Mutating a minibinder against a XerD-like recombinase domain

An exposed β-strand poses a mixed chemical problem: its backbone offers hydrogen bonds, while its side chains set greasy patches beside charges that prefer water. Such a strand, with neighbouring helices and loops, forms the site on this target, the tyrosine recombinase domain of a XerD-like protein from Streptococcus mutans serotype c. All structures here are predictions, and every effect reported is a computed assessment of the interface, with nothing measured.

Target sequence: PLLTPAYQEVDLSVLYRKIGDSKGQLIALLIVELGLSPSEIIQLKWENIALEFQVLTIVNEKVMRILEIPQLLLPYLEGEHKAVYLFDNKGEAYSRQWLFQKLNYYLASVDLSQMTAQKLREQYIIKEKNKGTAILDLTRKLGLKSPVTLEKYFKN

Starting binder, 73 residues: MKKYTKESVRKHLLRIAGKDFAKSSSEISEEAVELYLSLIEDLKAGKKGIVLKFPDEDSARYFQIFLKEVPKA

Predicted starting complex, target first:
């Protein structure tokens, strides 16, 4: 017997208004558009961004993931940047708690206080699945070691 | 228009390794050279969601610098 789909896209259109307006908005967009984890976001450096190819790169040990930067993020990334990190704390990375504070403040300001980083990343996963992305391809795009945590989204 | 071959990629990597990391030519594996060449062609073709395993972390770091130096075709 068929099961009713448990995971559906929600209306997040408010995230796309006034692009370039806040750090919290940028954090939300990095998660929902690229599937980045909080740890990856606070560690992201300007040297990881190659605008000439519109890609960003994420290295973990010997593995590099090369992700296409959506056009909508370019206003945040254009220009010359002397800082080390995209979110630069005087040459150091911020903490994950700093990220959650910025993200949650922004989400509350746009009436999405029930959303979390985890739920935004789930929206990325659901959108990729709905576009037809195979579970193993999505596993690789998310930097996961196995598809196990994704299986629940692909059961139907 | 500039074309990339194994020799031209190796020359670029040797410059980056030597200049930015003080590494000699013996520290650039043929596997890394082949990955770089293949990746340049994939990126020029617009391939998305590329995931690569490099022989070592230094090779991945050289590539990040190389990407910012590659001229448009």
């Amino acid at each position: 017997p068929l099961l009713t789909p448990a995971y559906q896209e929600v209306d997040l259109s408010v995230l796309y208004r006034k692009i370039g307006d806040s750090k919290g908005q940028l954090i939300a967009l990095l998660i929902v558009e690229l599937g980045l984890s909080p740890s990856e976001i606070i560690q992201l450096k300007w040297e990881n961004i190659a605008l000439e190819f519109q890609v960003l790169t994420i290295v973990n040990e010997k593995v590099m993931r090369i992700l296409e930067i959506p056009q909508l993020l370019l206003p945040y990334l254009e220009g010359e940047h002397k800082a080390v990190y995209l979110f630069d704390n005087k040459g150091e990375a911020y903490s994950r708690q700093w990220l959650f504070q910025k993200l949650n403040y922004y989400l509350a300001s746009v009436d999405l206080s029930q959303m979390t980083a985890q739920k935004l990343r789930e929206q990325y996963i659901i959108k990729e699945k709905n576009k037809g992305t195979a579970i193993l391809d999505l596993t690789r795009k998310l930097g996961l070691k196995s598809p196990v945590t994704l299986e629940k989204y692909f059961k139907n | 228009m500039k074309k990339y071959t194994k020799e031209s990629v190796r020359k670029h990597l040797l410059r980056i390794a030597g200049k930015d990391f003080a590494k000699s030519s013996s520290e650039i594996s043929e596997e890394a050279v082949e990955l770089y060449l293949s990746l340049i062609e994939d990126l020029k073709a617009g391939k998305k969601g590329i995931v690569l395993k490099f022989p070592d972390e230094d090779s991945a770091r050289y590539f990040q610098i190389f990407l910012k130096e590659v001229p448009k075709a």

The binder lays its strand along target residues Lys62 to Ile66, and its third helix faces target Phe53, Thr57, Val59 and Met64. Each variant is made from, and compared with, the best design so far, called the incumbent. Mutated residues always belong to the binder.

1. Leu52 to Thr and Arg61 to Thr. Leu52, in the strand, pairs its backbone with target Met64, while Arg61, in the third helix, has no steady target contact. The result is a large predicted loss, and the variant finds no reliable placement. Threonine branches close to the backbone and could sit poorly at either position, but the two effects cannot be separated.

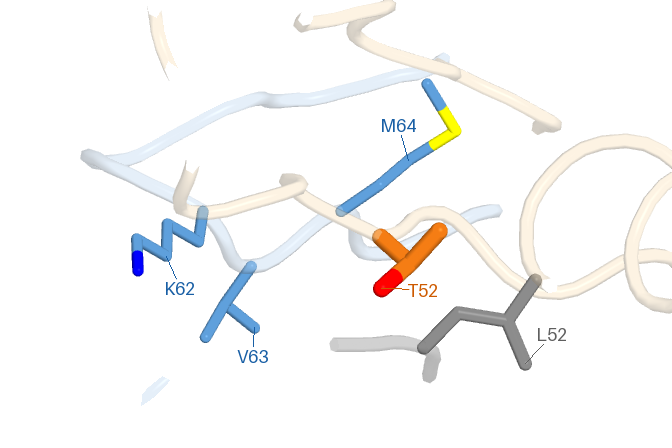
Leu52 to Thr, overlaid on the incumbent's pose near target Lys62, Val63 and Met64, with the old side chain gray, the new one orange and target residues blue. Throughout, dashed lines are the polar contacts of just the one model drawn; the discussion ignores those that don't recur across predictions.

2. Phe54 to Tyr and Phe63 to Tyr. Both rings rest against target Met64, and Phe54, just past the strand, also forms a backbone hydrogen bond with target Lys62. The modelled interface deteriorates sharply, leaving no dependable pose. Each mutation adds a hydroxyl, which may be costly in a nonpolar cluster that offers it no partner.

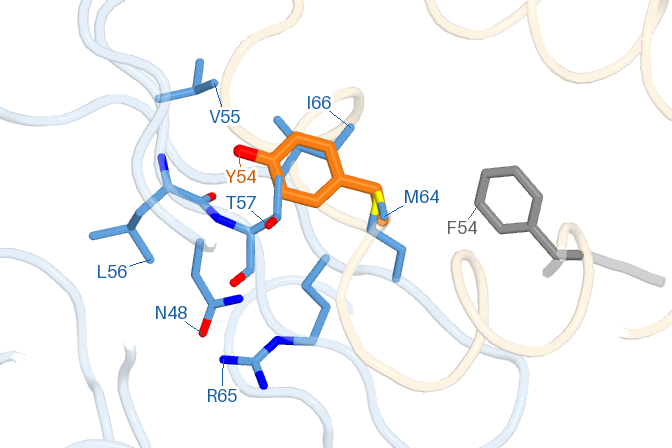
Phe54 to Tyr, overlaid on the incumbent's pose, with target residues including Val55, Thr57, Met64 and Ile66.

3. Ile65 to Gln. This position in the third helix makes no lasting contact with the target. The prediction is essentially unchanged, and the incumbent stays. Gln65 also stays clear, which probably explains the tolerance. Elsewhere, binder Lys48 loses its salt bridge to target Glu68, while new packing appears, including binder Tyr4 against target Phe53.

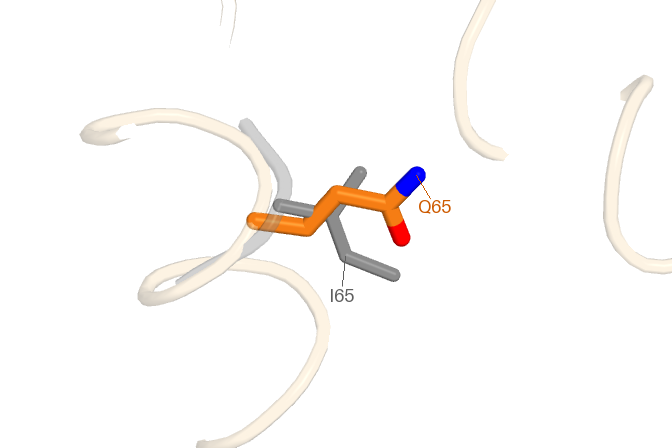
Ile65 to Gln, with no target residue close enough to be drawn.

4. Phe63 to Ile. The original ring reaches from the third helix to target Met64. A predicted loss follows, with no trustworthy arrangement of the complex. Isoleucine is hydrophobic too, so greasiness alone seems insufficient: the reach and flat face of phenylalanine may be what suits the methionine.

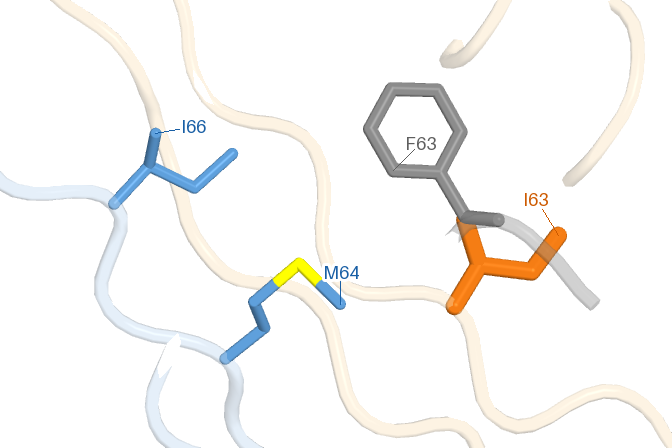
Phe63 to Ile, overlaid on the incumbent's pose beside target Met64 and Ile66.

5. Gln64 to Leu. From the third helix, Gln64 hydrogen-bonds to target Thr57 and lies against that residue and target Val59 and Met64. The modelled interface deteriorates, and the binder's position becomes uncertain. Leucine keeps similar bulk but has no side-chain hydrogen-bonding groups, suggesting that the polar link matters despite its nonpolar neighbours.

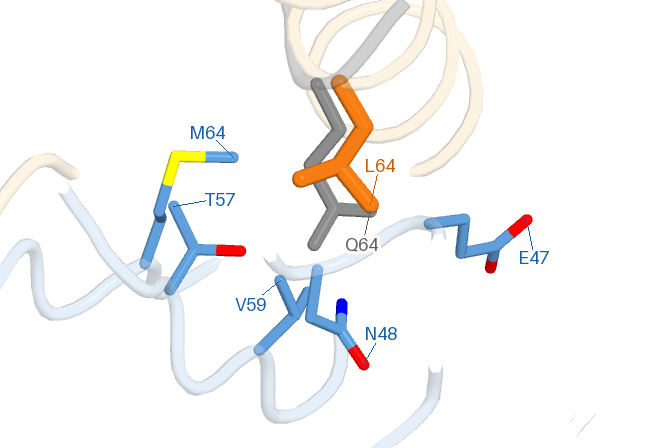
Gln64 to Leu, with target Glu47, Asn48, Thr57, Val59 and Met64.

6. Lys53 to Glu and Lys68 to Leu. Lys53, in the strand, lies against target Lys62 and Val63; Lys68, in the third helix, hydrogen-bonds to the backbone of target Ile49. The pair brings a predicted gain and becomes the incumbent. Glu53 keeps the packing and adds a salt bridge to target Lys62, while Leu68 trades the hydrogen bond for packing on target Glu47. Binder Gln64 gains a bond to the backbone of target Thr57, and binder Pro55 loses one to target Lys62. Replacing like charges with opposite ones is a plausible cause, though neither mutation is tested alone.

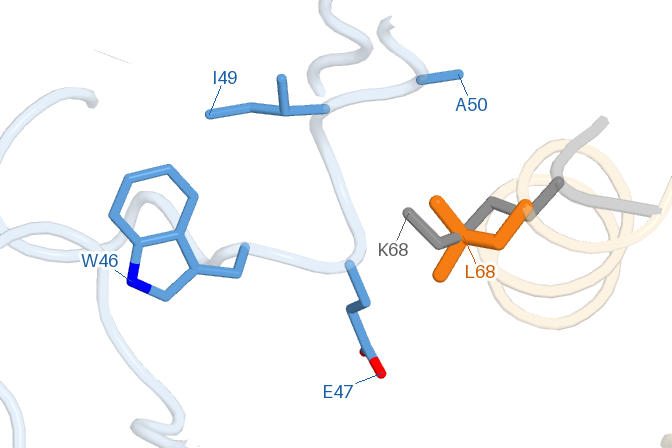
Lys68 to Leu, with target Trp46, Glu47, Ile49 and Ala50.

7. Phe54 to Val and Gln64 to Glu. Phe54 covers target Met64 and bonds to the backbone of target Lys62. Gln64 now hydrogen-bonds to both the side chain and backbone of target Thr57 and touches target Val59. The predicted loss is large, and no credible pose remains. Valine removes the ring, while glutamate adds a charge and lacks the amide hydrogen-bond donor. Either could be responsible.

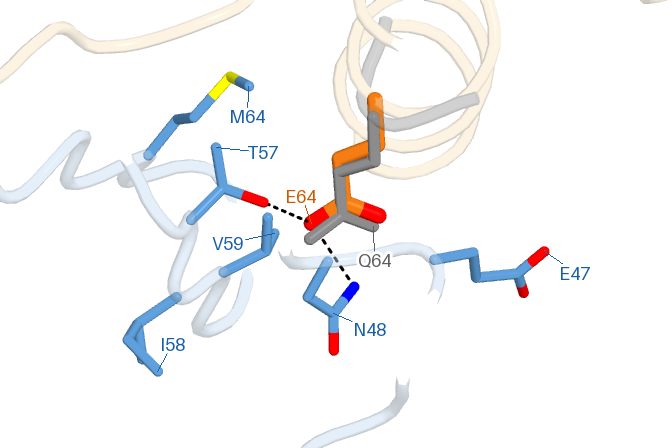
Gln64 to Glu, with target residues including Thr57, Ile58, Val59 and Met64.

8. Phe63 to Tyr. The ring that contacts target Met64 is now mutated on its own. The modelled interface deteriorates severely, with the binder no longer placed reliably. This one hydroxyl could therefore have been enough to cause the loss in variant 2. Taken with the isoleucine result, it suggests a snug, nonpolar space fitted to phenylalanine.

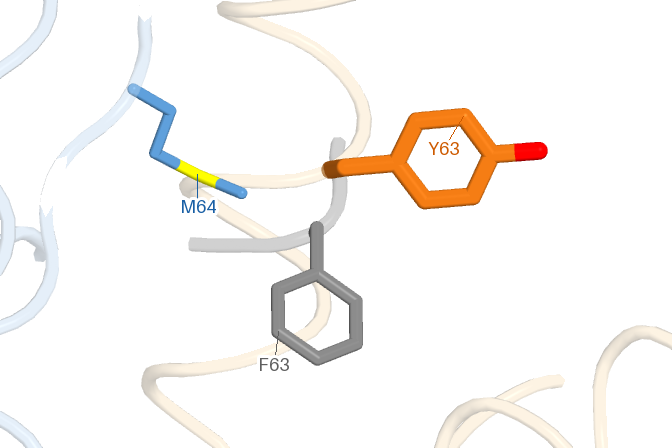
Phe63 to Tyr, beside target Met64.

9. Val51 to Thr and Arg61 to Glu. Val51, in the strand, nestles against target Arg65 and Arg140, and in this incumbent Arg61 touches target Val59. The outcome is a predicted loss. Thr51 keeps the Arg65 contact and exchanges packing on Arg140 for a hydrogen bond to its backbone; Glu61 makes no steady contact. The new bond may not repay the lost packing, or glutamate may be unwelcome near the acidic target Glu61.

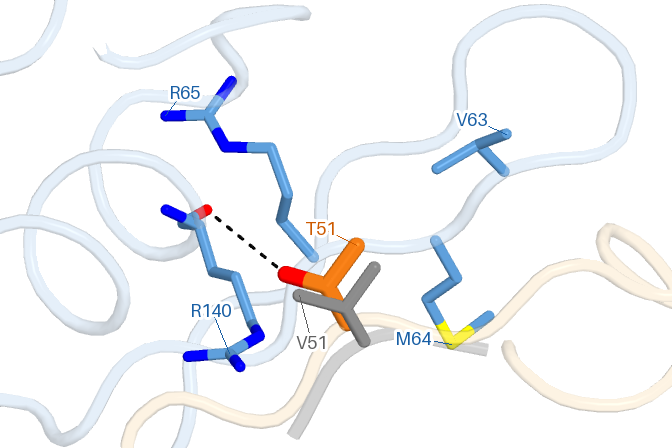
Val51 to Thr, with target Val63, Met64, Arg65 and Arg140.

10. Lys72 to Leu. In the C-terminal loop, Lys72 lies against target Glu52 and hydrogen-bonds to it through the backbone. The variant shows a large predicted loss and settles into no convincing pose. Leucine could in principle keep a backbone bond, so the side chain seems to matter, perhaps through its positive charge beside the glutamate.

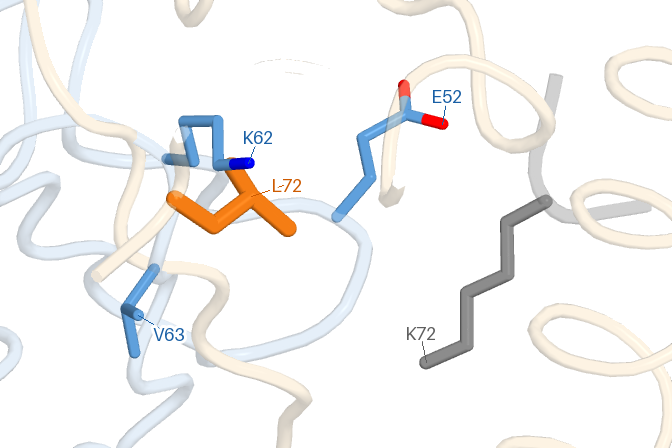
Lys72 to Leu, overlaid on the incumbent's pose, with target Glu52, Lys62 and Val63.

11. Ala60 to Gly and Val70 to Ala. Ala60, in the third helix, touches target Val59, and Val70, in the following loop, touches target Phe53. The modelled interface deteriorates greatly, and the docking becomes unreliable. Both mutations trim away nonpolar surface, and glycine may also loosen the helix. Their shares in the loss are unknown.

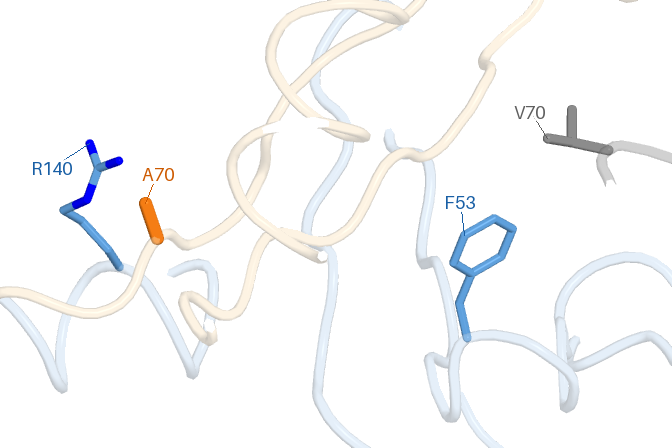
Val70 to Ala, overlaid on the incumbent's pose, with target Phe53 and Arg140.

12. Leu52 to Ala. The leucine's steady contact is its backbone pairing with target Met64. Here the modelled interface improves, and the variant takes over as incumbent. Ala52 keeps the pairing, while binder Val51 loses contact with target Arg65 and binder Leu67 with target Ala50. These contacts do not explain the gain. A smaller side chain might let the strand settle more easily; in any case, variant 1 is unlikely to have suffered simply from losing leucine's bulk.

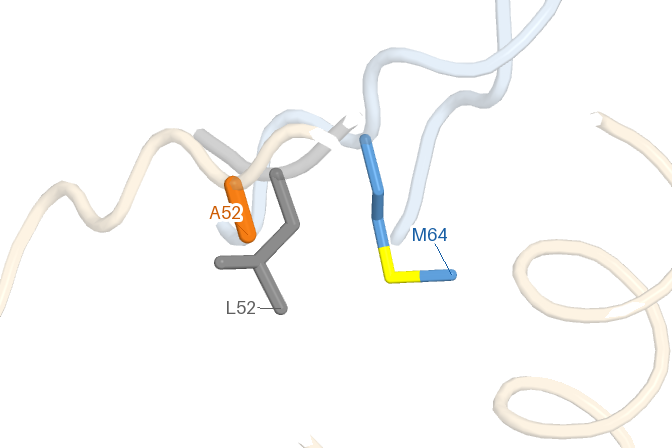
Leu52 to Ala, beside target Met64.

13. Tyr36 to Ala and Ile50 to Gln. Tyr36, in the second helix, has no steady target contact. Ile50, in the strand, meets target Ile66 through both backbone pairing and side-chain packing. A large predicted gain makes this the new incumbent. Ala36 stays off the target, and Gln50 keeps only the backbone bond. Three contacts appear elsewhere: binder Leu39 with target Ile66, binder Lys44 with target Phe53, and binder Val51 with target Arg65. This suggests a shift in how the second helix sits, although this variant alone cannot say which mutation causes it.

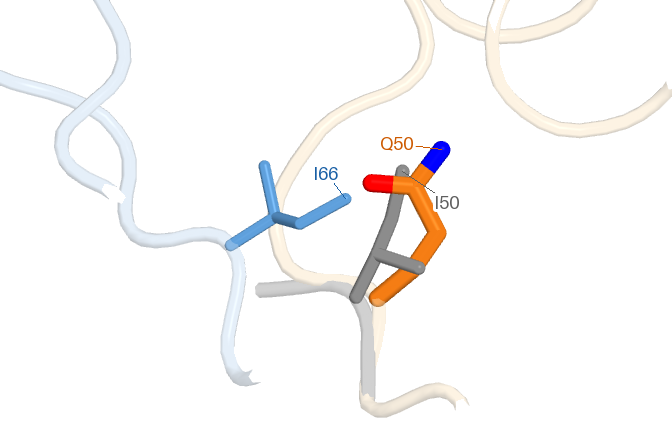
Ile50 to Gln, beside target Ile66.

14. Phe54 to Asp and Pro55 to Tyr. Phe54 still contacts target Met64 and the backbone of target Lys62, whereas Pro55 only grazes that lysine. The modelled interface deteriorates drastically, with no well-defined pose. Aspartate would put a charge against the methionine, and removing proline may free the loop from a useful shape. Either change could be at fault.

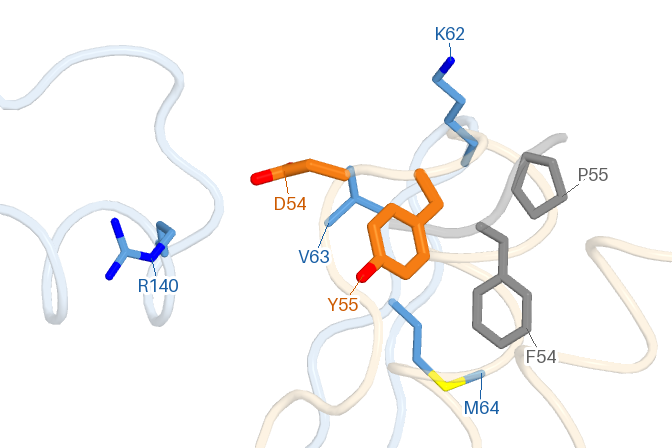
Phe54 to Asp and Pro55 to Tyr, overlaid on the incumbent's pose, with target Lys62, Val63, Met64 and Arg140.

15. Gln50 to Ile. This reverses one mutation of variant 13, at a residue that pairs its backbone with target Ile66. The prediction holds about level, so Gln50 is retained. Ile50 regains its packing on target Ile66 as binder Leu39 loses it, an apparently even exchange. Because the earlier gain survives without glutamine, it can be attributed mainly to Tyr36 to Ala, which presumably acts indirectly through the binder's own packing.

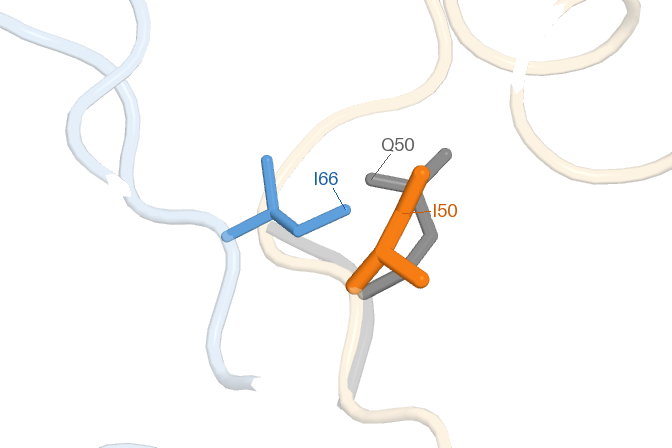
Gln50 to Ile, beside target Ile66.

16. Asp56 to Tyr and Arg61 to Phe. Asp56, in the loop before the third helix, just brushes target Lys62, and Arg61 leans on target Val59. The variant suffers a large predicted loss and cannot be placed with confidence. Two aromatic rings may crowd this largely polar target turn, and losing the aspartate may unsettle the start of the helix. Neither explanation is isolated.

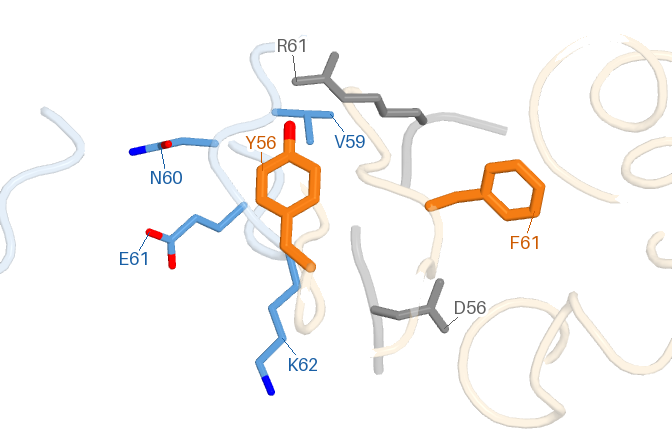
Arg61 to Phe and Asp56 to Tyr, overlaid on the incumbent's pose, with target Val59, Asn60, Glu61 and Lys62.

The best design overall is variant 13, with a confidently modelled interface and a large predicted gain over the start. It carries Tyr36 to Ala, Ile50 to Gln, Leu52 to Ala, Lys53 to Glu and Lys68 to Leu.

Final binder: MKKYTKESVRKHLLRIAGKDFAKSSSEISEEAVELALSLIEDLKAGKKGQVAEFPDEDSARYFQIFLLEVPKA

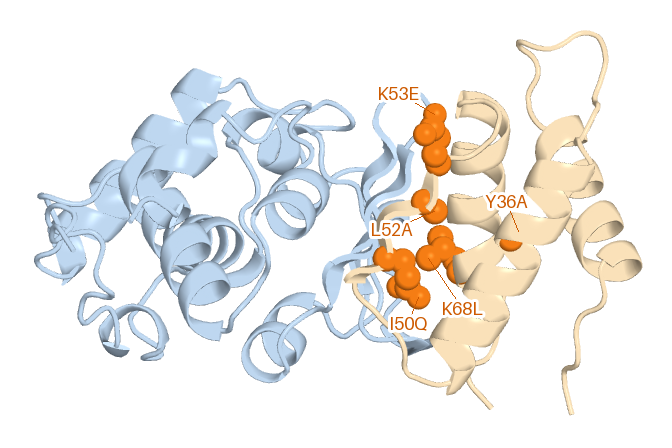
The final complex, with the target pale blue, the binder pale orange and side chains that differ from the start as orange spheres.

The predictions favor a binder whose strand pairs with the backbone of target Lys62, Met64 and Ile66. Along that strand, alanine does better than leucine at binder position 52, and position 50 accepts glutamine or isoleucine. Away from direct contact, alanine is preferred to tyrosine at binder position 36.

Around the strand, the models favor phenylalanine at binder position 63 against target Met64, an amide at 64 for target Thr57, and lysine at 72 near target Glu52. Binder Leu43, Leu67 and Val70 give target Phe53 a nonpolar cover. Glutamate at binder position 53, facing target Lys62, and leucine at 68 are supported as a pair.

The clearest changes to avoid are tyrosine or isoleucine at binder position 63 and leucine at 64 or 72. Binder Phe54 and Arg61 are also worth keeping: every variant that replaces either gives a predicted loss, although always in company with another mutation.